# Minibinder variants against a PPOX class F420-dependent protein

The target is a PPOX class F420-dependent protein.

Target sequence: MPRNYATADQVDLAQLLEFVTPRHRMVLTTFRADGRPQSSPVTGGVYDGKLVISTYPQRAKAANVRRSGTASVVVLSDDFNGPYVQVDGDAEVIDLPEAVEALVDYYRAIAGEHPDWDEYRQAMRDQGKCLIRVTPTRWGPVATGGFPPVDDPWGSPQRSEGEGRG

Starting binder sequence: MDEEYIKRLLDESEEMLKSNASEKEVKEFLEILYVEIVELSAELEAMETGKLPKDPEKMEKLRSYIKQLSRFFTRIAHEKLMGGDKNGN

Backbone model:
């Protein structure tokens, strides 16, 4: 098997959004009242420069975001060994009724057009869904894991954070 | 309108919700549902706008099938692709 070497590419906000927009597999981390993290796999998208994740108002992740106003997201590739990026940001919960159109935007960002948007809107109301929205403020490099580079075994310091606010 | 085909799609939608189908298989099935919903909707609209002769009994069937298929489309997309809520806390 050929060896994989670690990479880390620093990115600005535009490059970050280019990377994350087609990628929907994410790990969302929110913070409990005592500061301990809670992490969960989620399906997310990018809308209006922000990361968006649907959930329910009674879930712990929604409660944690309402309290802390922050979240961290690792955006993954479909290939487990593919590149990833960590995005930290300000976070908010969008509730019904405003969530209906935000959930339409969420669906469109991930899956494209729904064949019956009126049915979709009604389903979101009936299910009582809400949306978590994360505005990136800091992020790491777009990186892969692997062996240290052969010709630079000491490596450069791992990534500096870029700063962006939406 | 092919009623036997529509009924098969409704049955397959129930099976899809129960299945462990791969993401690729789910997306392919959703495309099949999408096409059928759009075709049925176009037929109903043609009757409503006078491009086809009105047939109230067939129009009622079209409305019912479009609603049923659309509900399955939404459920399958959310439960199998959007992951629903994978964390109960």
């Amino acid at each position: 098997m050929p060896r994989n070497y670690a990479t880390a590419d620093q990115v600005d906000l535009a490059q970050l959004l280019e990377f994350v927009t087609p990628r929907h597999r994410m790990v969302l981390t929110t913070f409990r009242a005592d500061g301990r993290p809670q992490s969960s796999p989620v399906t997310g998208g990018v809308y209006d420069g922000k990361l968006v994740i649907s959930t329910y108002p009674q879930r712990a992740k929604a409660a944690n975001v309402r309290r802390s106003g922050t979240a961290s997201v690792v955006v993954l590739s479909d290939d487990f060994n593919g590149p990833y990026v960590q995005v930290d940001g300000d976070a908010e919960v969008i509730d019904l009724p405003e969530a209906v159109e935000a959930l339409v935007d969420y669906y469109r960002a991930i899956a494209g057009e729904h064949p019956d948007w009126d049915e979709y809107r009604q389903a979101m109301r009936d299910q009582g869904k809400c949306l978590i929205r994360v505005t990136p403020t800091r992020w790491g490099p777009v990186a892969t894991g692997g062996f240290p580079p052969v010709d630079d075994p000491w490596g450069s310091p791992q990534r500096s954070e870029g700063e962006g606010r939406g | 309108m092919d009623e036997e085909y529509i009924k098969r799609l409704l049955d397959e939608s129930e099976e899809m919700l129960k299945s462990n189908a791969s993401e690729k298989e789910v997306k392919e099935f959703l495309e099949i549902l999408y096409v059928e919903i759009v075709e049925l909707s176009a037929e109903l609209e043609a009757m409503e706008t006078g491009k086809l002769p009105k047939d109230p009994e067939k129009m009622e069937k079209l409305r019912s099938y479009i609603k049923q298929l659309s509900r399955f489309f939404t459920r399958i997309a959310h439960e199998k692709l959007m992951g629903g809520d994978k964390n109960g806390n």

All structures and binding outcomes described here are computational predictions, and none has been measured.

## The binder's tail and third helix

The first variant, Met82Asn, alters the binder's tail just beyond helix 3 and is predicted to diminish binding greatly. Met82 rests against target Thr43, Tyr106, Tyr107 and Ile110, and its backbone hydrogen-bonds to Thr43. With asparagine, the binder cannot be placed reliably. A short, polar amide probably suits this largely hydrophobic patch poorly. The starting design remains the incumbent, the best design so far, on which each new variant is built.

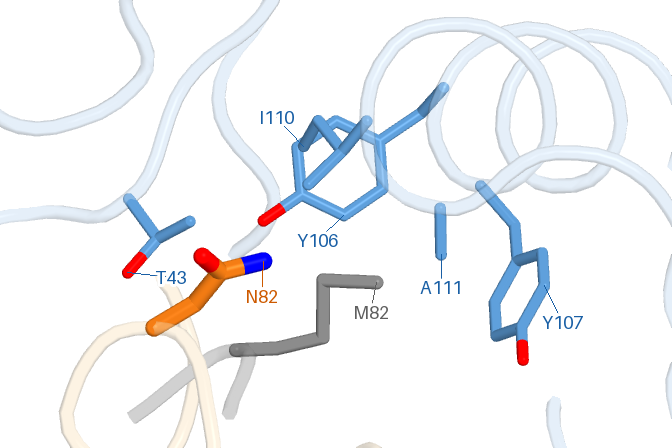
Met82Asn overlaid on the incumbent's pose near target Thr43, Tyr106, Tyr107 and Ile110, with the old side chain gray, the new one orange and target residues blue. Only one of the repeated predictions is pictured each time, with dashes for its possible hydrogen bonds; the text follows the consensus of the predictions, so the two can differ.

Farther along the tail, Lys86Ser also makes predicted binding much weaker and is discarded. Lys86 only grazes target Pro41, yet the serine variant has no dependable binding position. So slight a contact does not explain the loss.

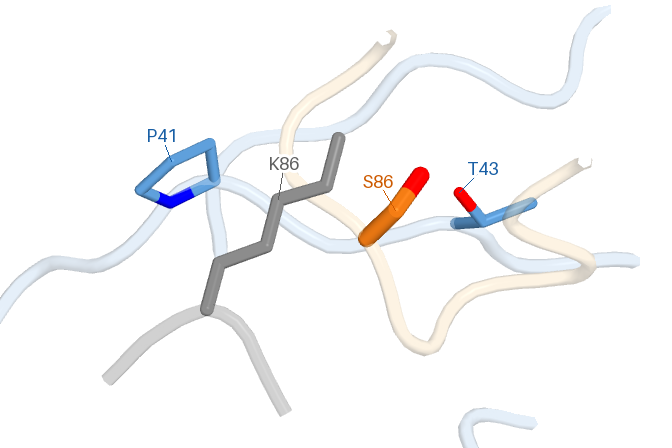
Lys86Ser overlaid on the incumbent's pose, beside target Pro41 and Thr43.

Arg71Ser, in helix 3, leaves predicted affinity about the same. Arginine lies against target Glu119, which serine hardly reaches, so that contact appears dispensable. The incumbent stays.

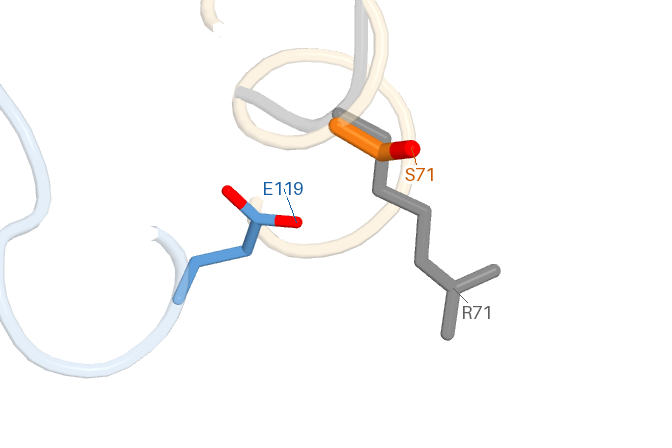
Arg71Ser beside target Glu119.

When Tyr34Lys in helix 2 is paired with Thr74Ser in helix 3, predicted affinity decreases sharply. Lysine still touches target Pro115, as tyrosine does. Serine keeps threonine's hydrogen bond to target His114 but loses the bond to Glu119 and the packing against Tyr120. The missing aromatic ring, the missing methyl group or both could be responsible, and neither mutation is kept.

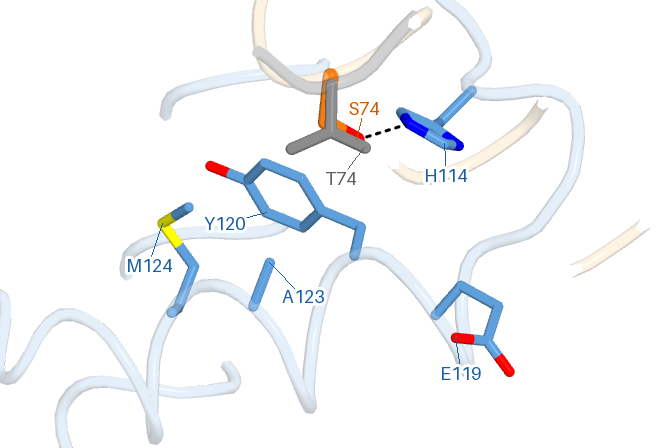
Thr74Ser among target His114, Glu119 and Tyr120.

Back in the tail, Met82Tyr makes little difference to predicted binding. The ring lies against target Tyr107, Ile110 and Ala111, and binder Gly84 now supplies a backbone hydrogen bond to target Thr43, while binder Ala77 loses touch with target Tyr107. Set beside the asparagine result, this suggests that the patch needs a sizeable nonpolar surface, which either methionine or tyrosine can offer. Met82 is retained.

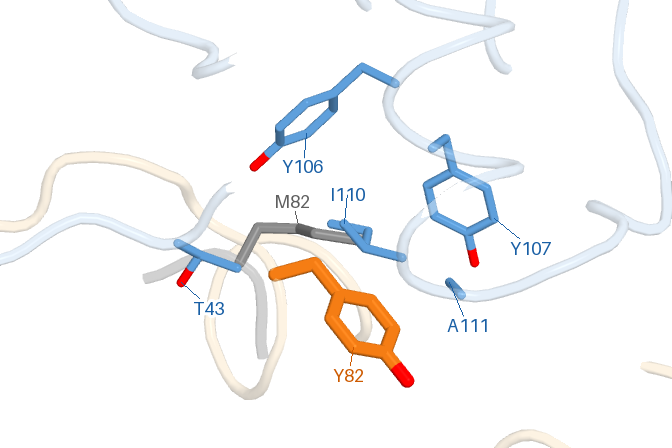
Met82Tyr near target Thr43, Tyr107, Ile110 and Ala111.

## Helix 3 and the binder's loops

His78Glu in helix 3, together with Lys86Asn in the tail, is predicted to boost binding. His78 sits against target Tyr120 and Met124, whereas glutamate forms a hydrogen bond to target Gln127 and a salt bridge with Lys129. Binder residue 86 merely brushes target Pro41 before and after. The new polar contacts seem the likelier cause, although this pair alone cannot separate the two mutations. Both pass into the new incumbent.

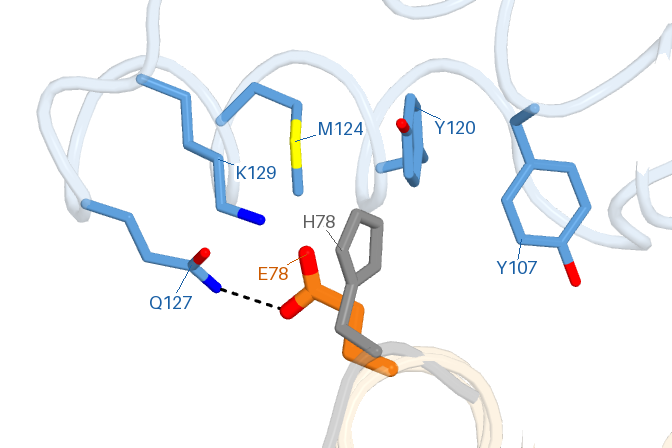
His78Glu among target Tyr120, Met124, Gln127 and Lys129.

With Thr74Trp, predicted binding is far weaker. Threonine hydrogen-bonds to target His114 and Glu119, while the tryptophan variant yields no convincing complex. The large indole probably cannot fit where a small hydroxyl-bearing side chain sits, so Thr74 stays.

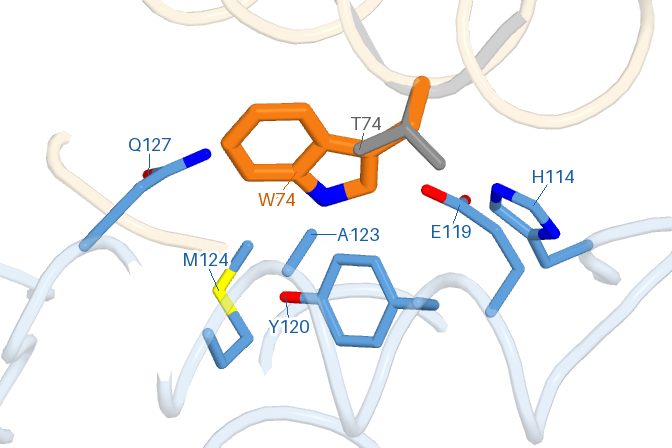
Thr74Trp overlaid on the incumbent's pose, near target His114, Glu119 and Tyr120.

Asn87Phe, in the tail, causes a large decrease in predicted affinity and is rejected. Asparagine hydrogen-bonds to the backbone of target Ser54. The phenyl ring cannot make that bond and finds no lasting contact of its own. The binder also shifts, and its Asn89 loses a backbone hydrogen bond with target Ala60, suggesting that the ring disturbs how the tail lies.

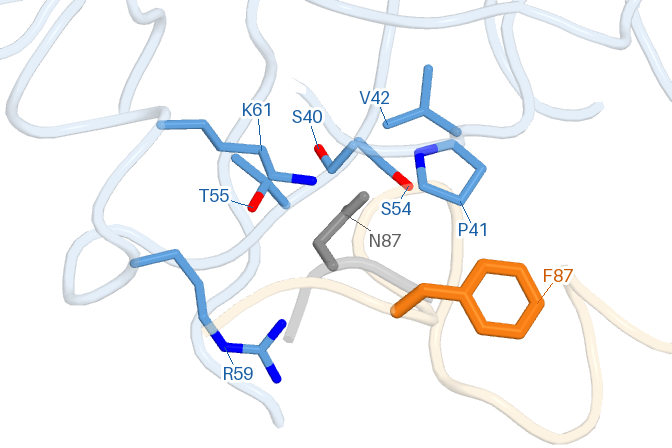
Asn87Phe near target Ser40, Ser54, Arg59 and Lys61.

Asn86Lys restores the original tail residue, and predicted binding is essentially unchanged. Both side chains only skim target Pro41, and the bond from binder Asn89 to target Ala60 disappears without evident cost. Because Glu78 is still present, this variant points to His78Glu as the source of the earlier gain. The incumbent keeps Asn86.

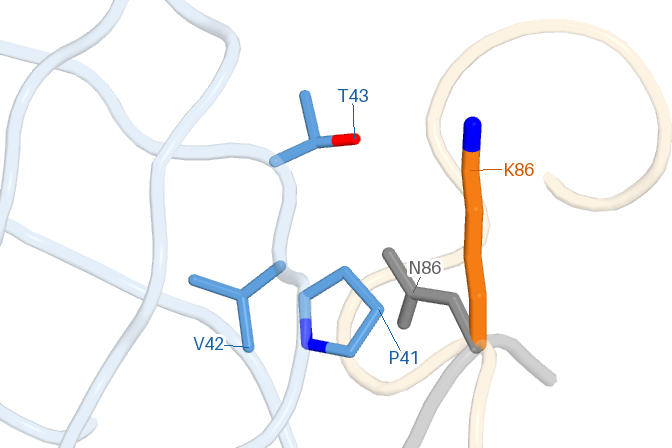
Asn86Lys beside target Pro41, Val42 and Thr43.

Pro53Ser, in the loop between binder helices 2 and 3, has no clear effect on predicted affinity and is not adopted. Neither residue makes a persistent target contact. Elsewhere, binder Thr74 gains packing against target Tyr120 and binder Gly88 a backbone hydrogen bond to target Arg59, while binder Asn89 loses its bond to target Ala60.

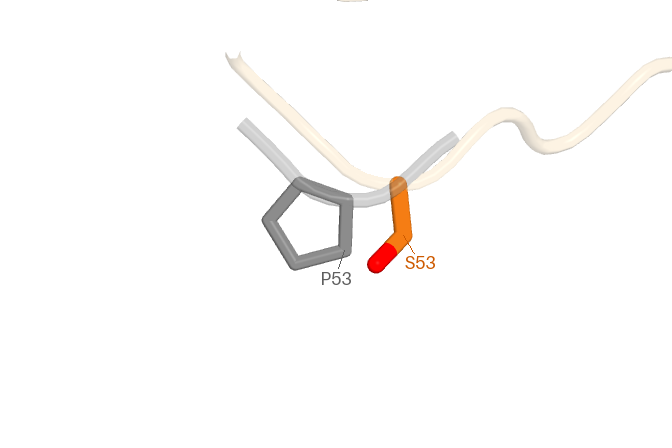
Pro53Ser, with no target residue close enough to be drawn.

## Helix 3 against the target's helices

Predicted affinity increases with Ala77His, which joins the incumbent. Alanine touches only target Tyr107, whereas the imidazole ring reaches Ala111 as well, plausibly covering more of this target helix. Binder Arg71 gains a salt bridge with target Glu119, and binder Gly83 and Asp85 gain backbone hydrogen bonds to target Thr43 and Pro41, respectively. In exchange, binder Thr74, Met82 and Asn89 lose their respective contacts with target Glu119, Tyr107 and Ala60. The benefit may therefore reflect a wider adjustment of the interface.

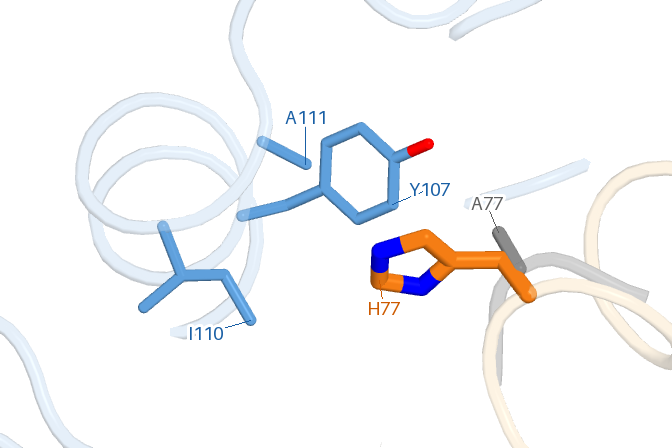
Ala77His beside target Tyr107, Ile110 and Ala111.

Two helix 3 mutations, Lys67Gln and Glu78Asp, together are predicted to diminish binding severely. In the incumbent, Lys67 scarcely meets target Glu119, while Glu78 engages target Gln127 and Lys129. The variant has no reliable placement. Aspartate keeps the charge but is a methylene shorter and may not reach these partners, although Lys67Gln could also contribute. Both are dropped.

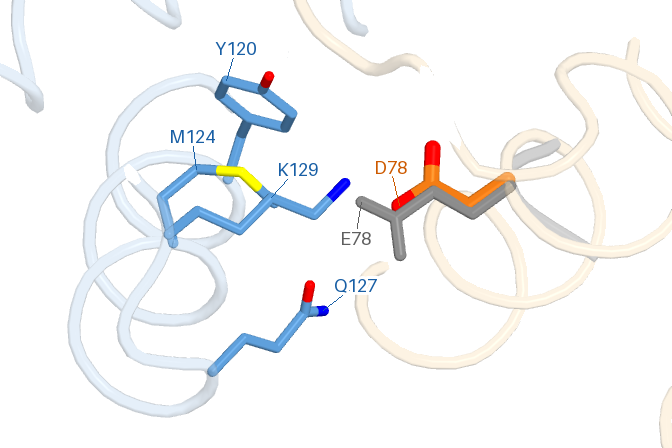
Glu78Asp overlaid on the incumbent's pose, near target Gln127 and Lys129.

Glu78Gln holds predicted binding roughly level. Glutamine matches glutamate's length and preserves the hydrogen bond to target Gln127, but gives up the salt bridge with Lys129. Reach and hydrogen bonding may thus matter more than charge, though other changes could compensate, including a restored bond from binder Thr74 to target Glu119. Glu78 remains in place.

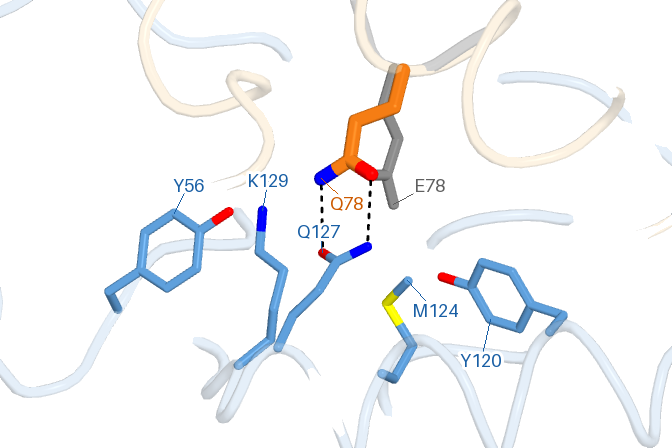
Glu78Gln among target Tyr120, Met124, Gln127 and Lys129.

## The target's Pro115 loop and the surrounding interface

Val38Lys, in helix 2, gives stronger predicted binding and is carried forward. Valine barely reaches target Pro115, whereas lysine packs against it. No new salt bridge appears, so the gain plausibly comes from the long hydrocarbon portion of the side chain. It comes despite the loss of a backbone hydrogen bond from binder Gly88 to target Tyr56.

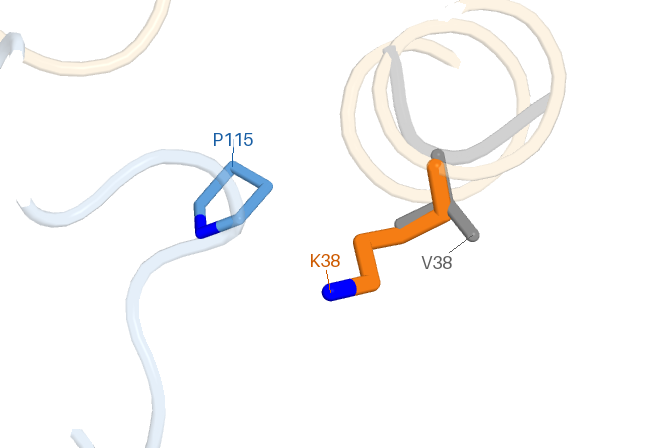
Val38Lys beside target Pro115.

In helix 3, His77Tyr leaves predicted affinity much as it is. Either ring lies against target Tyr107 and Ala111, which suggests that covering this surface does not require histidine's particular chemistry. Nearby, binder Met82 trades target Ile110 for Thr43. The incumbent retains His77.

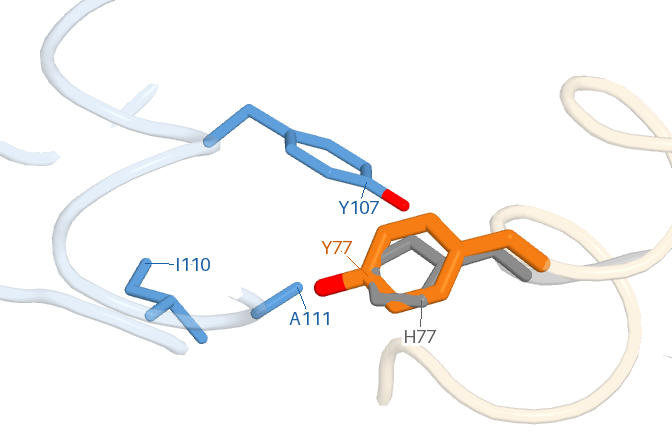
His77Tyr beside target Tyr107, Ile110 and Ala111.

Tyr34Leu, in helix 2, is predicted to diminish binding greatly and is set aside. Leucine still contacts target Pro115, but binder Lys38 no longer packs there, and binder Glu78 loses its hydrogen bond to target Gln127. Aromatic rings often stack well on proline, and Tyr34 may help seat the whole binder in this way. That reading also fits the earlier paired variant containing Tyr34Lys.

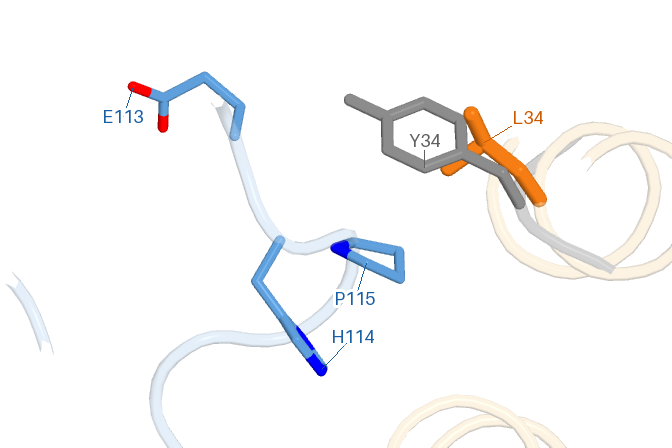
Tyr34Leu near target Glu113, His114 and Pro115.

Predicted binding hardly changes with Asn86Tyr in the tail. In this incumbent, Asn86 lies against target Val42 and Thr43 and hydrogen-bonds to the backbone of Thr43 and Ser54. Tyrosine only brushes target Tyr56 and Arg59. The contacts do not explain why the exchange costs so little, and Asn86 stays.

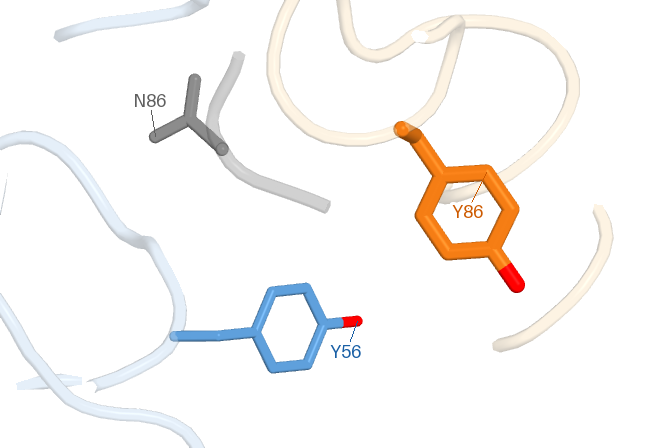
Asn86Tyr near target Tyr56, with the incumbent overlaid on the variant's pose.

Phe73Tyr, in helix 3, is likewise neutral for predicted affinity and is not kept. Both rings rest on target His114 and Pro115, so the added hydroxyl seems to offer little. Binder Gly83 and Asp85 lose their backbone hydrogen bonds to target Thr43 and Pro41 without a clear penalty.

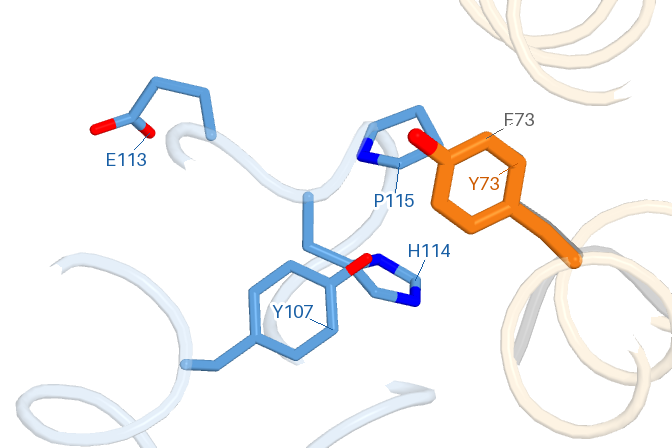
Phe73Tyr near target Tyr107, Glu113, His114 and Pro115.

## The whole interface

The best design overall carries Val38Lys, Ala77His, His78Glu and Lys86Asn, and its predicted binding is much stronger than that of the starting design.

Final binder sequence: MDEEYIKRLLDESEEMLKSNASEKEVKEFLEILYVEIKELSAELEAMETGKLPKDPEKMEKLRSYIKQLSRFFTRIHEEKLMGGDNNGN

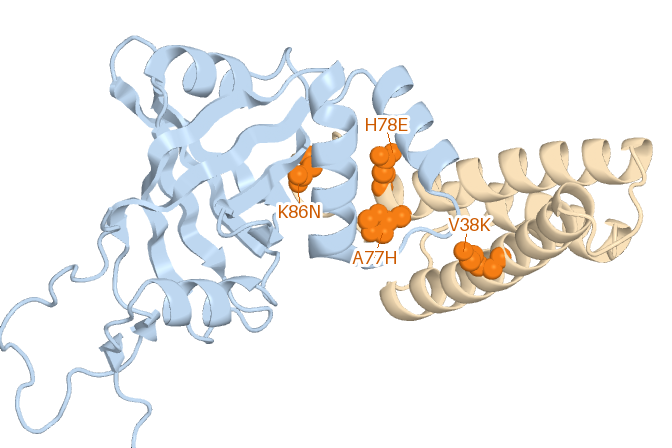
The final complex, with the target pale blue, the binder pale orange and side chains that differ from the start as orange spheres.

The predictions favor a binder that surrounds target Pro115 with tyrosine at position 34, a long side chain such as lysine at 38, and phenylalanine or tyrosine at 73. Along helix 3, they favor threonine at 74 for bonding to target His114, histidine or tyrosine at 77 over target Tyr107 and Ala111, and glutamate or glutamine at 78 to reach target Gln127. In the tail, methionine or tyrosine at 82 suits the hydrophobic patch around target Ile110, and asparagine is preferred to phenylalanine at 87. Binder Ile37, Ser70 and Asp85 also contact the target, the last through salt bridges with Arg59 and Lys61, but no variant tests them.

The predictions disfavor leucine at binder position 34, a bulky ring at 74 or 87, and a short polar residue at 82. Serine at 86 also fares poorly, although lysine, asparagine and tyrosine are tolerated there. Shortening residue 74 or 78, or placing lysine at 34, is suspect, but that evidence comes only from paired mutations.